The nanobody covers a largely hydrophobic surface of a bacterial nucleotidyltransferase, formed by a strand near the C-terminus, the loop that follows it, and a helix and loop near the N-terminus.

Target sequence: MNMPYGLLERDLEHILAAVKSLPEISQLVLFGSRAKGNFKTGSDVDLAIKGAEVNYETALKLAEILNEEKPLPYFFDVVHYEGVTEPRLIEHIDRVGVVLYSKDALRK

Starting nanobody: QLQLVESGGGLVQAGGSMRLSCAASGSIYGGASGWHRQAPGKQRELVAAILMITIDYDDSVKGRFTISRDNTKNTVYLQMNSLKVEDTAVYYCARSEPTTTEFAYWGQGTQVTVSS

Backbone model:
Amino acid sequence: MNMPYGLLERDLEHILAAVKSLPEISQLVLFGSRAKGNFKTGSDVDLAIKGAEVNYETALKLAEILNEEKPLPYFFDVVHYEGVTEPRLIEHIDRVGVVLYSKDALRK
Amino acid sequence: QLQLVESGGGLVQAGGSMRLSCAASGSIYGGASGWHRQAPGKQRELVAAILMITIDYDDSVKGRFTISRDNTKNTVYLQMNSLKVEDTAVYYCARSEPTTTEFAYWGQGTQVTVSS
């Protein structure tokens, strides 16, 4: 199975369960080398989370669940999007970020 | 430019089932895929959406319609069960860019007609 971004359907199921366990998360966005399509074997999975109630502790909890609790063969790096102050990172996420999950996709 | 081709529409009796397919000319990972419908004299409405890990439905079709995808064929499906006359419409497949959930690419549409 050749999957874009190096994520399998079963990986996505585990990621969904982790995200739903933190209901304040309204969007999950993949960025970094996997989103650009130039990742290597062993590249981190770079995730940004969005939501009005999301904070630094939300990002730490999601990272812990993904890295320590789920049977996933990746290292996940999770950032709180609204807390990012580095302009280059904001521009990168906005330009190449791939929306994986949105709580309110149909309400638009 | 991404191209979307719907198939599977036609005539069906109320209570019946039908499966629509939407073949994409490129990858369907990332962003949103959706099925919209437009009945005569009505505005186009979104009935189902699928992202990488999100699936959601309009209340009028929940429990009757199922959106799914086959990533190896770059194809999105809409399985429609327990069809009603009010489901009669032109059904459109749509995709967003991977970076948003706003639909930017549209198919030509396929007619679904549900007879009583």
């Amino acid at each position: 199975m050749n999957m874009p971004y190096g994520l399998l359907e079963r990986d996505l199921e585990h990621i969904l369960a982790a995200v739903k366990s933190l209901p304040e998360i309204s969007q999950l966005v993949l960025f970094g080398s996997r989103a650009k399509g130039n990742f290597k074997t062993g590249s981190d999975v770079d995730l940004a989370i969005k939501g009005a109630e999301v904070n630094y502790e939300t990002a730490l909890k999601l990272a812990e669940i993904l890295n320590e609790e789920k049977p996933l063969p990746y290292f996940f790096d999770v950032v709180h999007y609204e807390g990012v102050t580095e302009p280059r990172l904001i521009e990168h996420i906005d330009r190449v970020g791939v929306v994986l999950y949105s709580k309110d996709a149909l309400r638009k | 430019q991404l191209q979307l081709v719907e198939s599977g529409g036609g005539l069906v009796q109320a209570g019946g089932s039908m499966r629509l397919s939407c073949a994409a000319s490129g990858s369907i990972y990332g962003g949103a895929s959706g099925w919209h419908r437009q009945a005569p004299g009505k505005q186009r409405e979104l009935v189902a959406a699928i992202l990488m890990i999100t699936i959601d439905y309009d209340d009028s079709v929940k429990g009757r319609f199922t959106i799914s995808r086959d990533n190896t064929k770059n194809t999105v499906y809409l399985q429609m069960n327990s069809l009603k006359v009010e489901d009669t419409a032109v059904y459109y497949c749509a995709r967003s860019e991977p970076t948003t959930t706003e639909f930017a690419y549209w198919g030509q549409g396929t007619q679904v007609t549900v007879s009583s």

Numbering runs sequentially along each chain, not by an antibody scheme. The binder's CDR2 lies against target Leu12, Leu16, Leu100 and Tyr101, its CDR3 follows target Val96 to Val99, and its CDR1 reaches the N-terminal loop. All structures and binding effects here come from computation rather than measurement.

## Arginine at 100

The first candidate changes threonine 100 to arginine in CDR3, where the threonine only grazes target Val99. Predicted affinity falls below that of the starting design. No reliable pose emerges, so the cause is unclear.

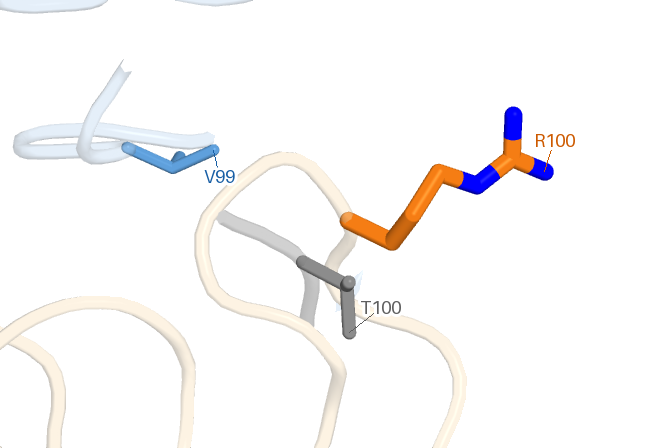
Threonine 100 to arginine beside target Val99, with the old side chain gray, the new one orange and target residues blue. Only one of the repeated predictions is pictured each time, with dashes for its possible hydrogen bonds; the text follows the consensus of the predictions, so the two can differ.

## Asparagine at 99

Next comes threonine 99 to asparagine, at a residue resting on target Val96 and Gly97. According to the structural model, this increases binding, and the candidate becomes the working design. Asn99 hydrogen-bonds to the backbone of target Asp94 and Arg95. Its amide probably suits the exposed carbonyls at this helix end.

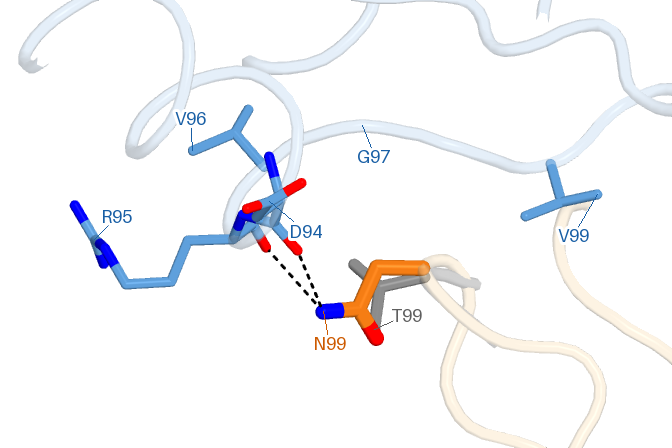
Threonine 99 to asparagine, with target Asp94, Arg95, Val96 and Gly97.

## Isoleucine at 98

Binder Pro98 lies against target Val98 and makes a backbone hydrogen bond with Val99. The predicted verdict on proline 98 to isoleucine is much worse binding. The complex has no dependable pose; perhaps the proline ring holds CDR3 in shape.

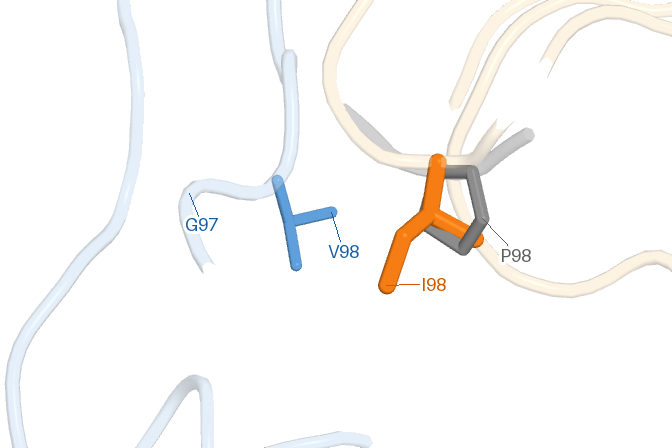
Proline 98 to isoleucine, with target Gly97 and Val98.

## Arginine at 51, aspartate at 99

This candidate combines leucine 51 to arginine with asparagine 99 to aspartate. The leucine touches target Val99, Leu100, Tyr101 and Leu106, while the asparagine bonds to the helix end. If the binder takes on both, its engagement will likely be impaired.

Arg51 touches target Val99 and bonds to its backbone, but Asp99 loses the asparagine's hydrogen bonds, and CDR2 loses those to target Leu100 and Ser102. Either charge could be responsible, since one enters a hydrophobic patch and the other faces carbonyls.

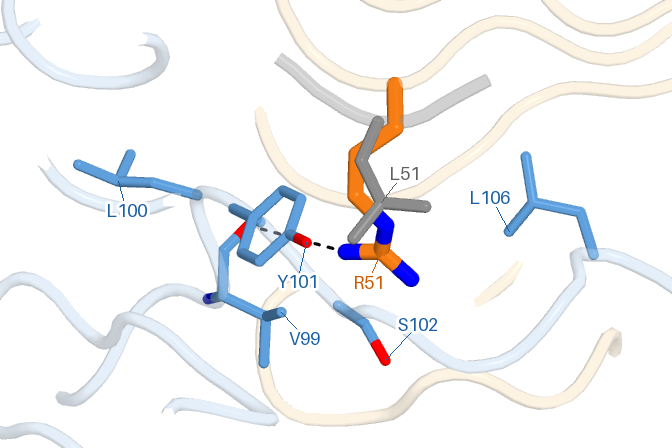
Leucine 51 to arginine, with target Val99, Leu100, Tyr101 and Leu106.

## Methionine at 29, phenylalanine at 101

Here tyrosine 29 to methionine accompanies threonine 101 to phenylalanine. The tyrosine contacts target Pro4, and the threonine target Val99 and Ala105. Introducing the pair lowers predicted affinity. Both positions keep their partners and Phe101 adds target Ser102, but CDR2 rearranges, losing its backbone bond to target Leu100. Neither edit can be blamed alone.

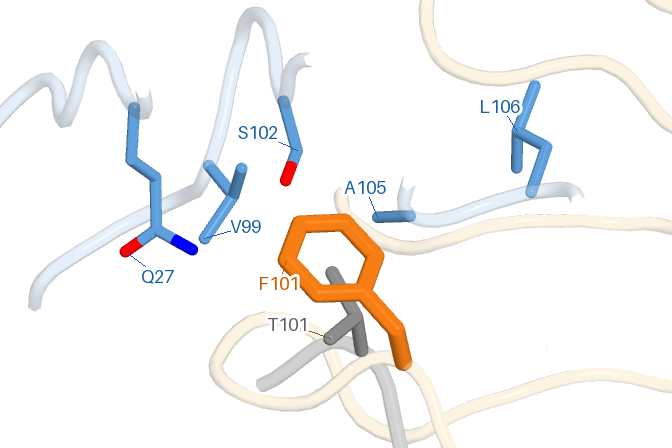
Threonine 101 to phenylalanine, with target Val99, Ser102 and Ala105.

## Leucine at 54

Threonine 54 to leucine replaces a CDR2 residue that hydrogen-bonds to the backbone of target Ser102. The edit raises computed affinity and joins the working design. Leu54 settles against target Leu16 and Tyr101, and binder Ile53 gains target Glu9 and Glu13. The added hydrophobic burial plausibly outweighs the lost bond and some lost packing at binder Leu51 and Met52.

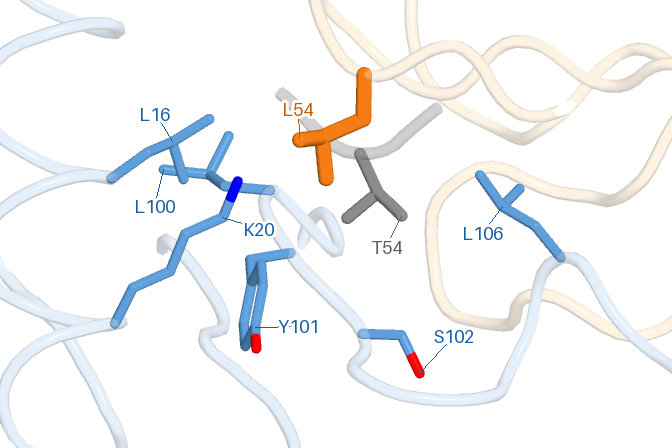
Threonine 54 to leucine, with target Leu16, Tyr101 and Ser102.

## Histidine at 101

Threonine 101 to histidine alters the contact with target Val99 and Ala105. Predicted affinity is greatly diminished versus the working design. His101 hydrogen-bonds to target Gln27 and touches Ser102 and Ala105, but leaves Val99. A ring may simply fit this spot poorly.

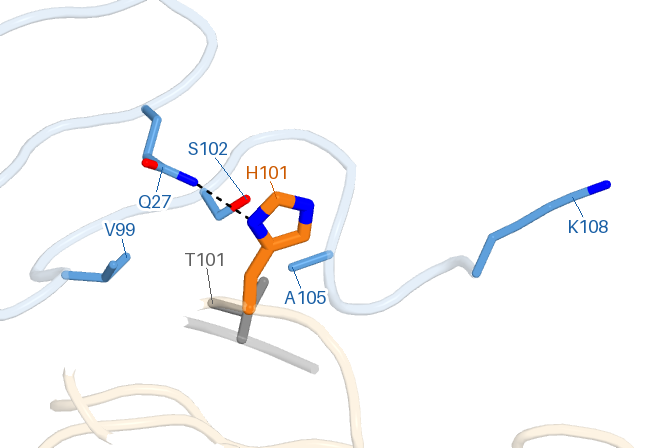
Threonine 101 to histidine, with target Gln27, Val99, Ser102 and Ala105.

## Leucines at 98 and 100

Proline 98 to leucine comes with threonine 100 to leucine. The proline's backbone bonds to target Val99, which the threonine just brushes. In the model, the pair sharply decreases binding. The backbone bond survives and Leu98 meets target Val98, so the contacts do not explain the drop. Losing proline's rigidity is again possible, though the edits are not separated.

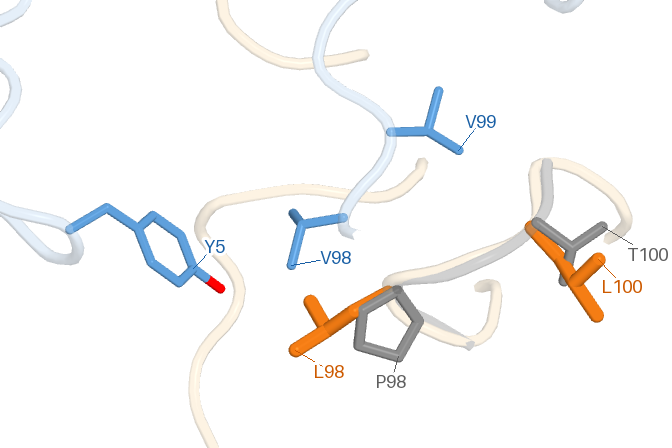
Proline 98 to leucine and threonine 100 to leucine, with target Tyr5, Val98 and Val99.

## Lysine at 54

Leucine 54 to lysine changes the residue lying on target Leu16 and Tyr101. The computed verdict is far weaker binding. Lys54 keeps Tyr101 and bonds to the backbone of target Ser102 and Lys103, but gives up Leu16, while binder Ile53 loses target Glu9 and Glu13. The new hydrogen bonds apparently cannot replace packing against the helix.

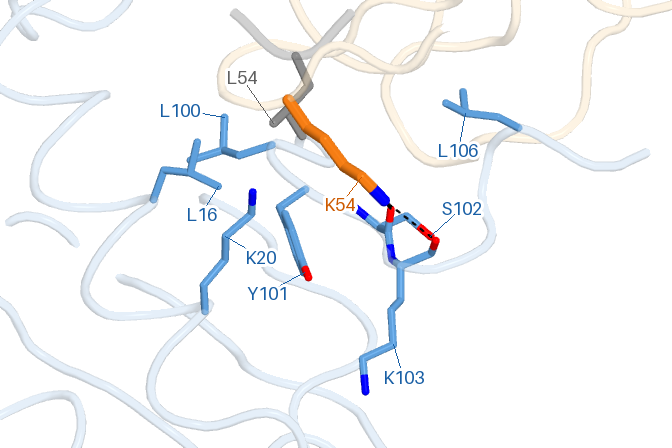
Leucine 54 to lysine, with target Leu16, Tyr101, Ser102 and Lys103.

## Aspartate at 53

Binder Ile53 sits against target Glu9, Leu12, Glu13 and Leu16. With isoleucine 53 to aspartate, engagement is expected to be severely impaired. The binder shifts, Asp53 forms a salt bridge with target Lys20, and binder Leu54 leaves target Leu16. A carboxylate is probably unwelcome among leucines flanked by glutamates.

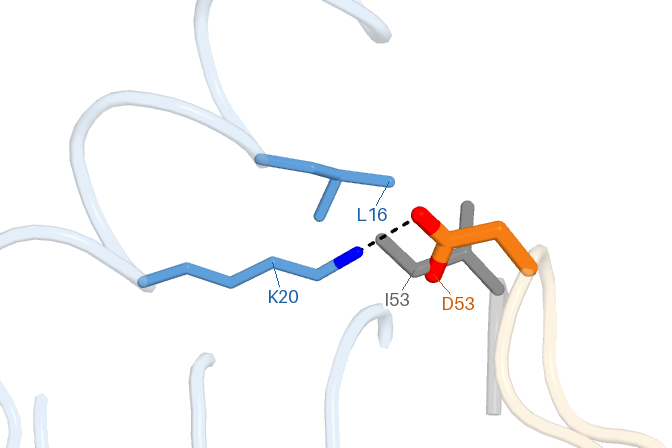
Isoleucine 53 to aspartate, with the old binder laid onto the new pose beside target Leu16 and Lys20.

## Isoleucine at 30

Glycine 30 to isoleucine adds a side chain where CDR1 skims target Tyr5 and Val98. Introducing it lowers predicted affinity. Ile30 takes over target Pro4 from binder Tyr29, so it may merely trade one contact for another while restricting the loop.

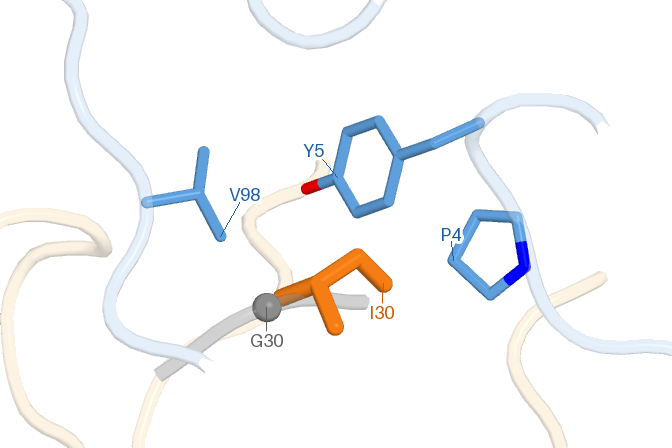
Glycine 30 to isoleucine, with target Pro4, Tyr5 and Val98.

## Isoleucine at 51

Leucine 51 to isoleucine reshapes a side chain now resting on target Tyr101. The effect is lower modelled affinity. Ile51 touches target Ala105 instead, suggesting that branching nearer the backbone hinders its reach to the tyrosine.

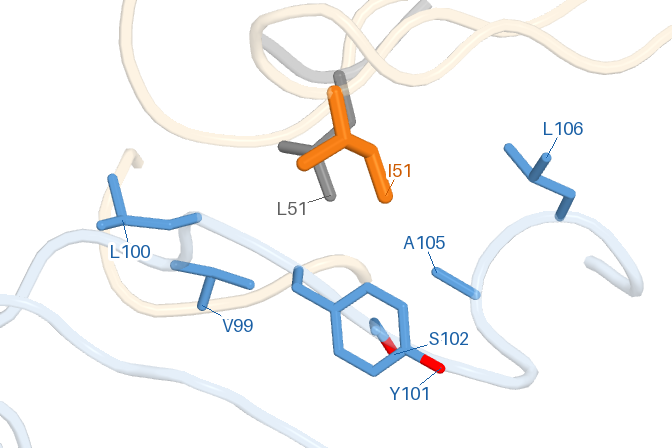
Leucine 51 to isoleucine, with target Tyr101 and Ala105.

## Leucine at 32, threonine at 54

This candidate pairs alanine 32 to leucine, at a CDR1 position with no stable target contact, with leucine 54 to threonine, reverting the residue on target Leu16 and Tyr101. Predicted affinity improves, and both edits enter the working design.

Leu32 only brushes target Ala105, Thr54 hardly reaches the leucine's partners, and binder Leu51 regains target Leu100. Only Leu32 distinguishes this candidate from the earlier Asn99 working design, which points to it as the useful edit, perhaps by supporting neighbouring binder residues.

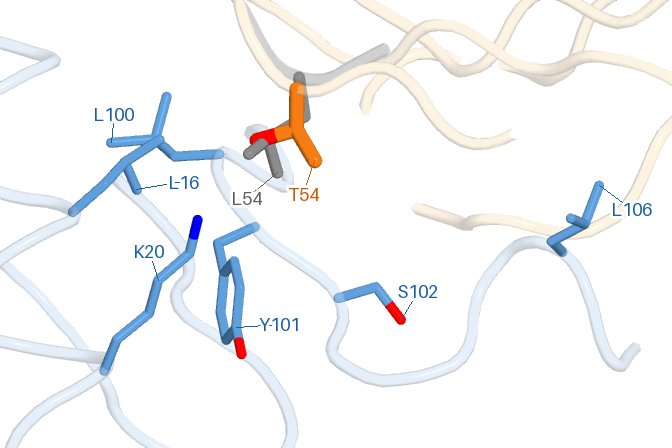
Leucine 54 to threonine, with target Leu16, Leu100 and Tyr101.

## Tryptophan at 101

Binder Thr101 now touches target Val99 and hydrogen-bonds to Lys108. According to the model, threonine 101 to tryptophan greatly decreases binding. There is no trustworthy pose, but a shortage of room would fit all three rings tried here.

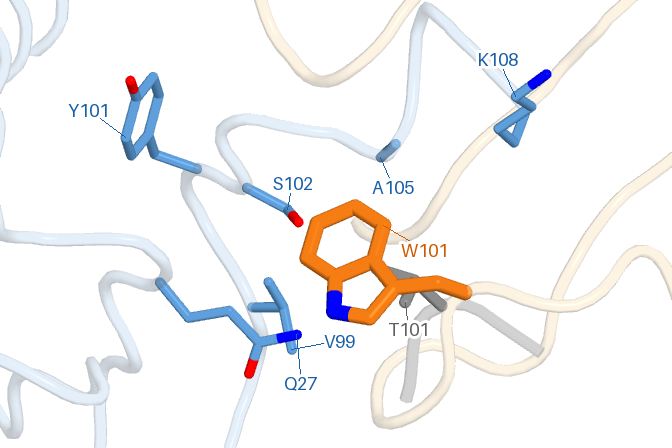
Threonine 101 to tryptophan, with target Val99, Ala105 and Lys108.

## Valine at 32

Leucine 32 to valine shortens the side chain near target Ala105. The predicted verdict is weaker binding. Val32 grazes target Leu106 and the binder gains contacts elsewhere, so the interface offers no clear explanation.

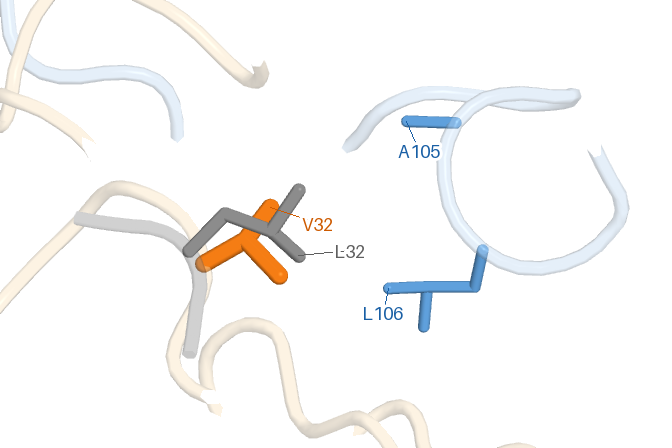
Leucine 32 to valine, with target Ala105 and Leu106.

## Isoleucine at 29

Tyrosine 29 to isoleucine swaps the residue covering target Pro4. If the binder takes this on, its engagement will likely be about the same, and the working design keeps tyrosine. Ile29 still covers Pro4, although binder Glu102 loses its salt bridge to target Lys108. An aromatic ring seems unnecessary here.

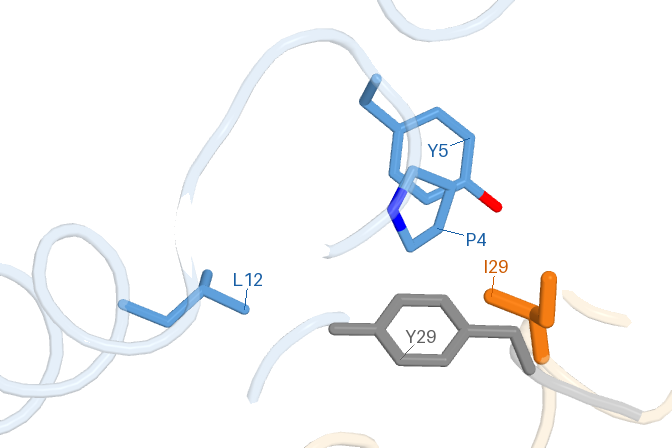
Tyrosine 29 to isoleucine, with target Pro4, Tyr5 and Leu12.

## Isoleucine at 51, alongside Leu32

Leucine 51 to isoleucine returns, with the leucine now touching both target Leu100 and Tyr101. Introducing it lowers predicted affinity. Ile51 contacts target Val99 and Leu100 but again misses Tyr101, a likely cost, and the salt bridge to target Lys108 is lost.

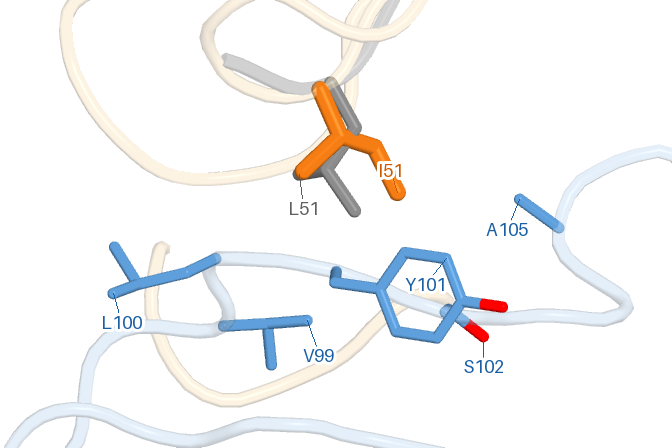
Leucine 51 to isoleucine, with target Val99, Leu100 and Tyr101.

## What this target wants

The best design carries two net edits, alanine 32 to leucine and threonine 99 to asparagine. It is predicted to bind far better than the start, with a confidently modelled interface.

Final sequence: QLQLVESGGGLVQAGGSMRLSCAASGSIYGGLSGWHRQAPGKQRELVAAILMITIDYDDSVKGRFTISRDNTKNTVYLQMNSLKVEDTAVYYCARSEPNTTEFAYWGQGTQVTVSS

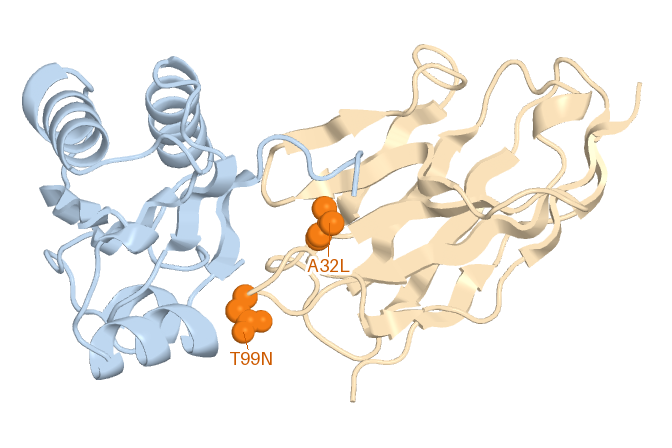
The final complex, with the target pale blue, the binder pale orange and the side chains that differ from the start as orange spheres.

The predictions favor a hydrophobic CDR2, with Leu51 on target Leu100 and Tyr101, Met52 on target Tyr5 and Leu100, and Ile53 against the helix bearing Leu12 and Leu16. Binder position 54 accepts threonine or leucine. In CDR1, leucine is favored at 32 despite little direct contact, and either tyrosine or isoleucine serves at 29.

In CDR3, they favor Pro98 pairing with the backbone of target Val99, a neutral hydrogen-bond donor at 99 for the backbone of target Asp94, and a compact threonine at 101. They disfavor replacing Pro98, rings at 101, isoleucine at 30 or 51, arginine at 100, and the charges tried in CDR2, where new polar contacts do not appear to repay lost hydrophobic packing.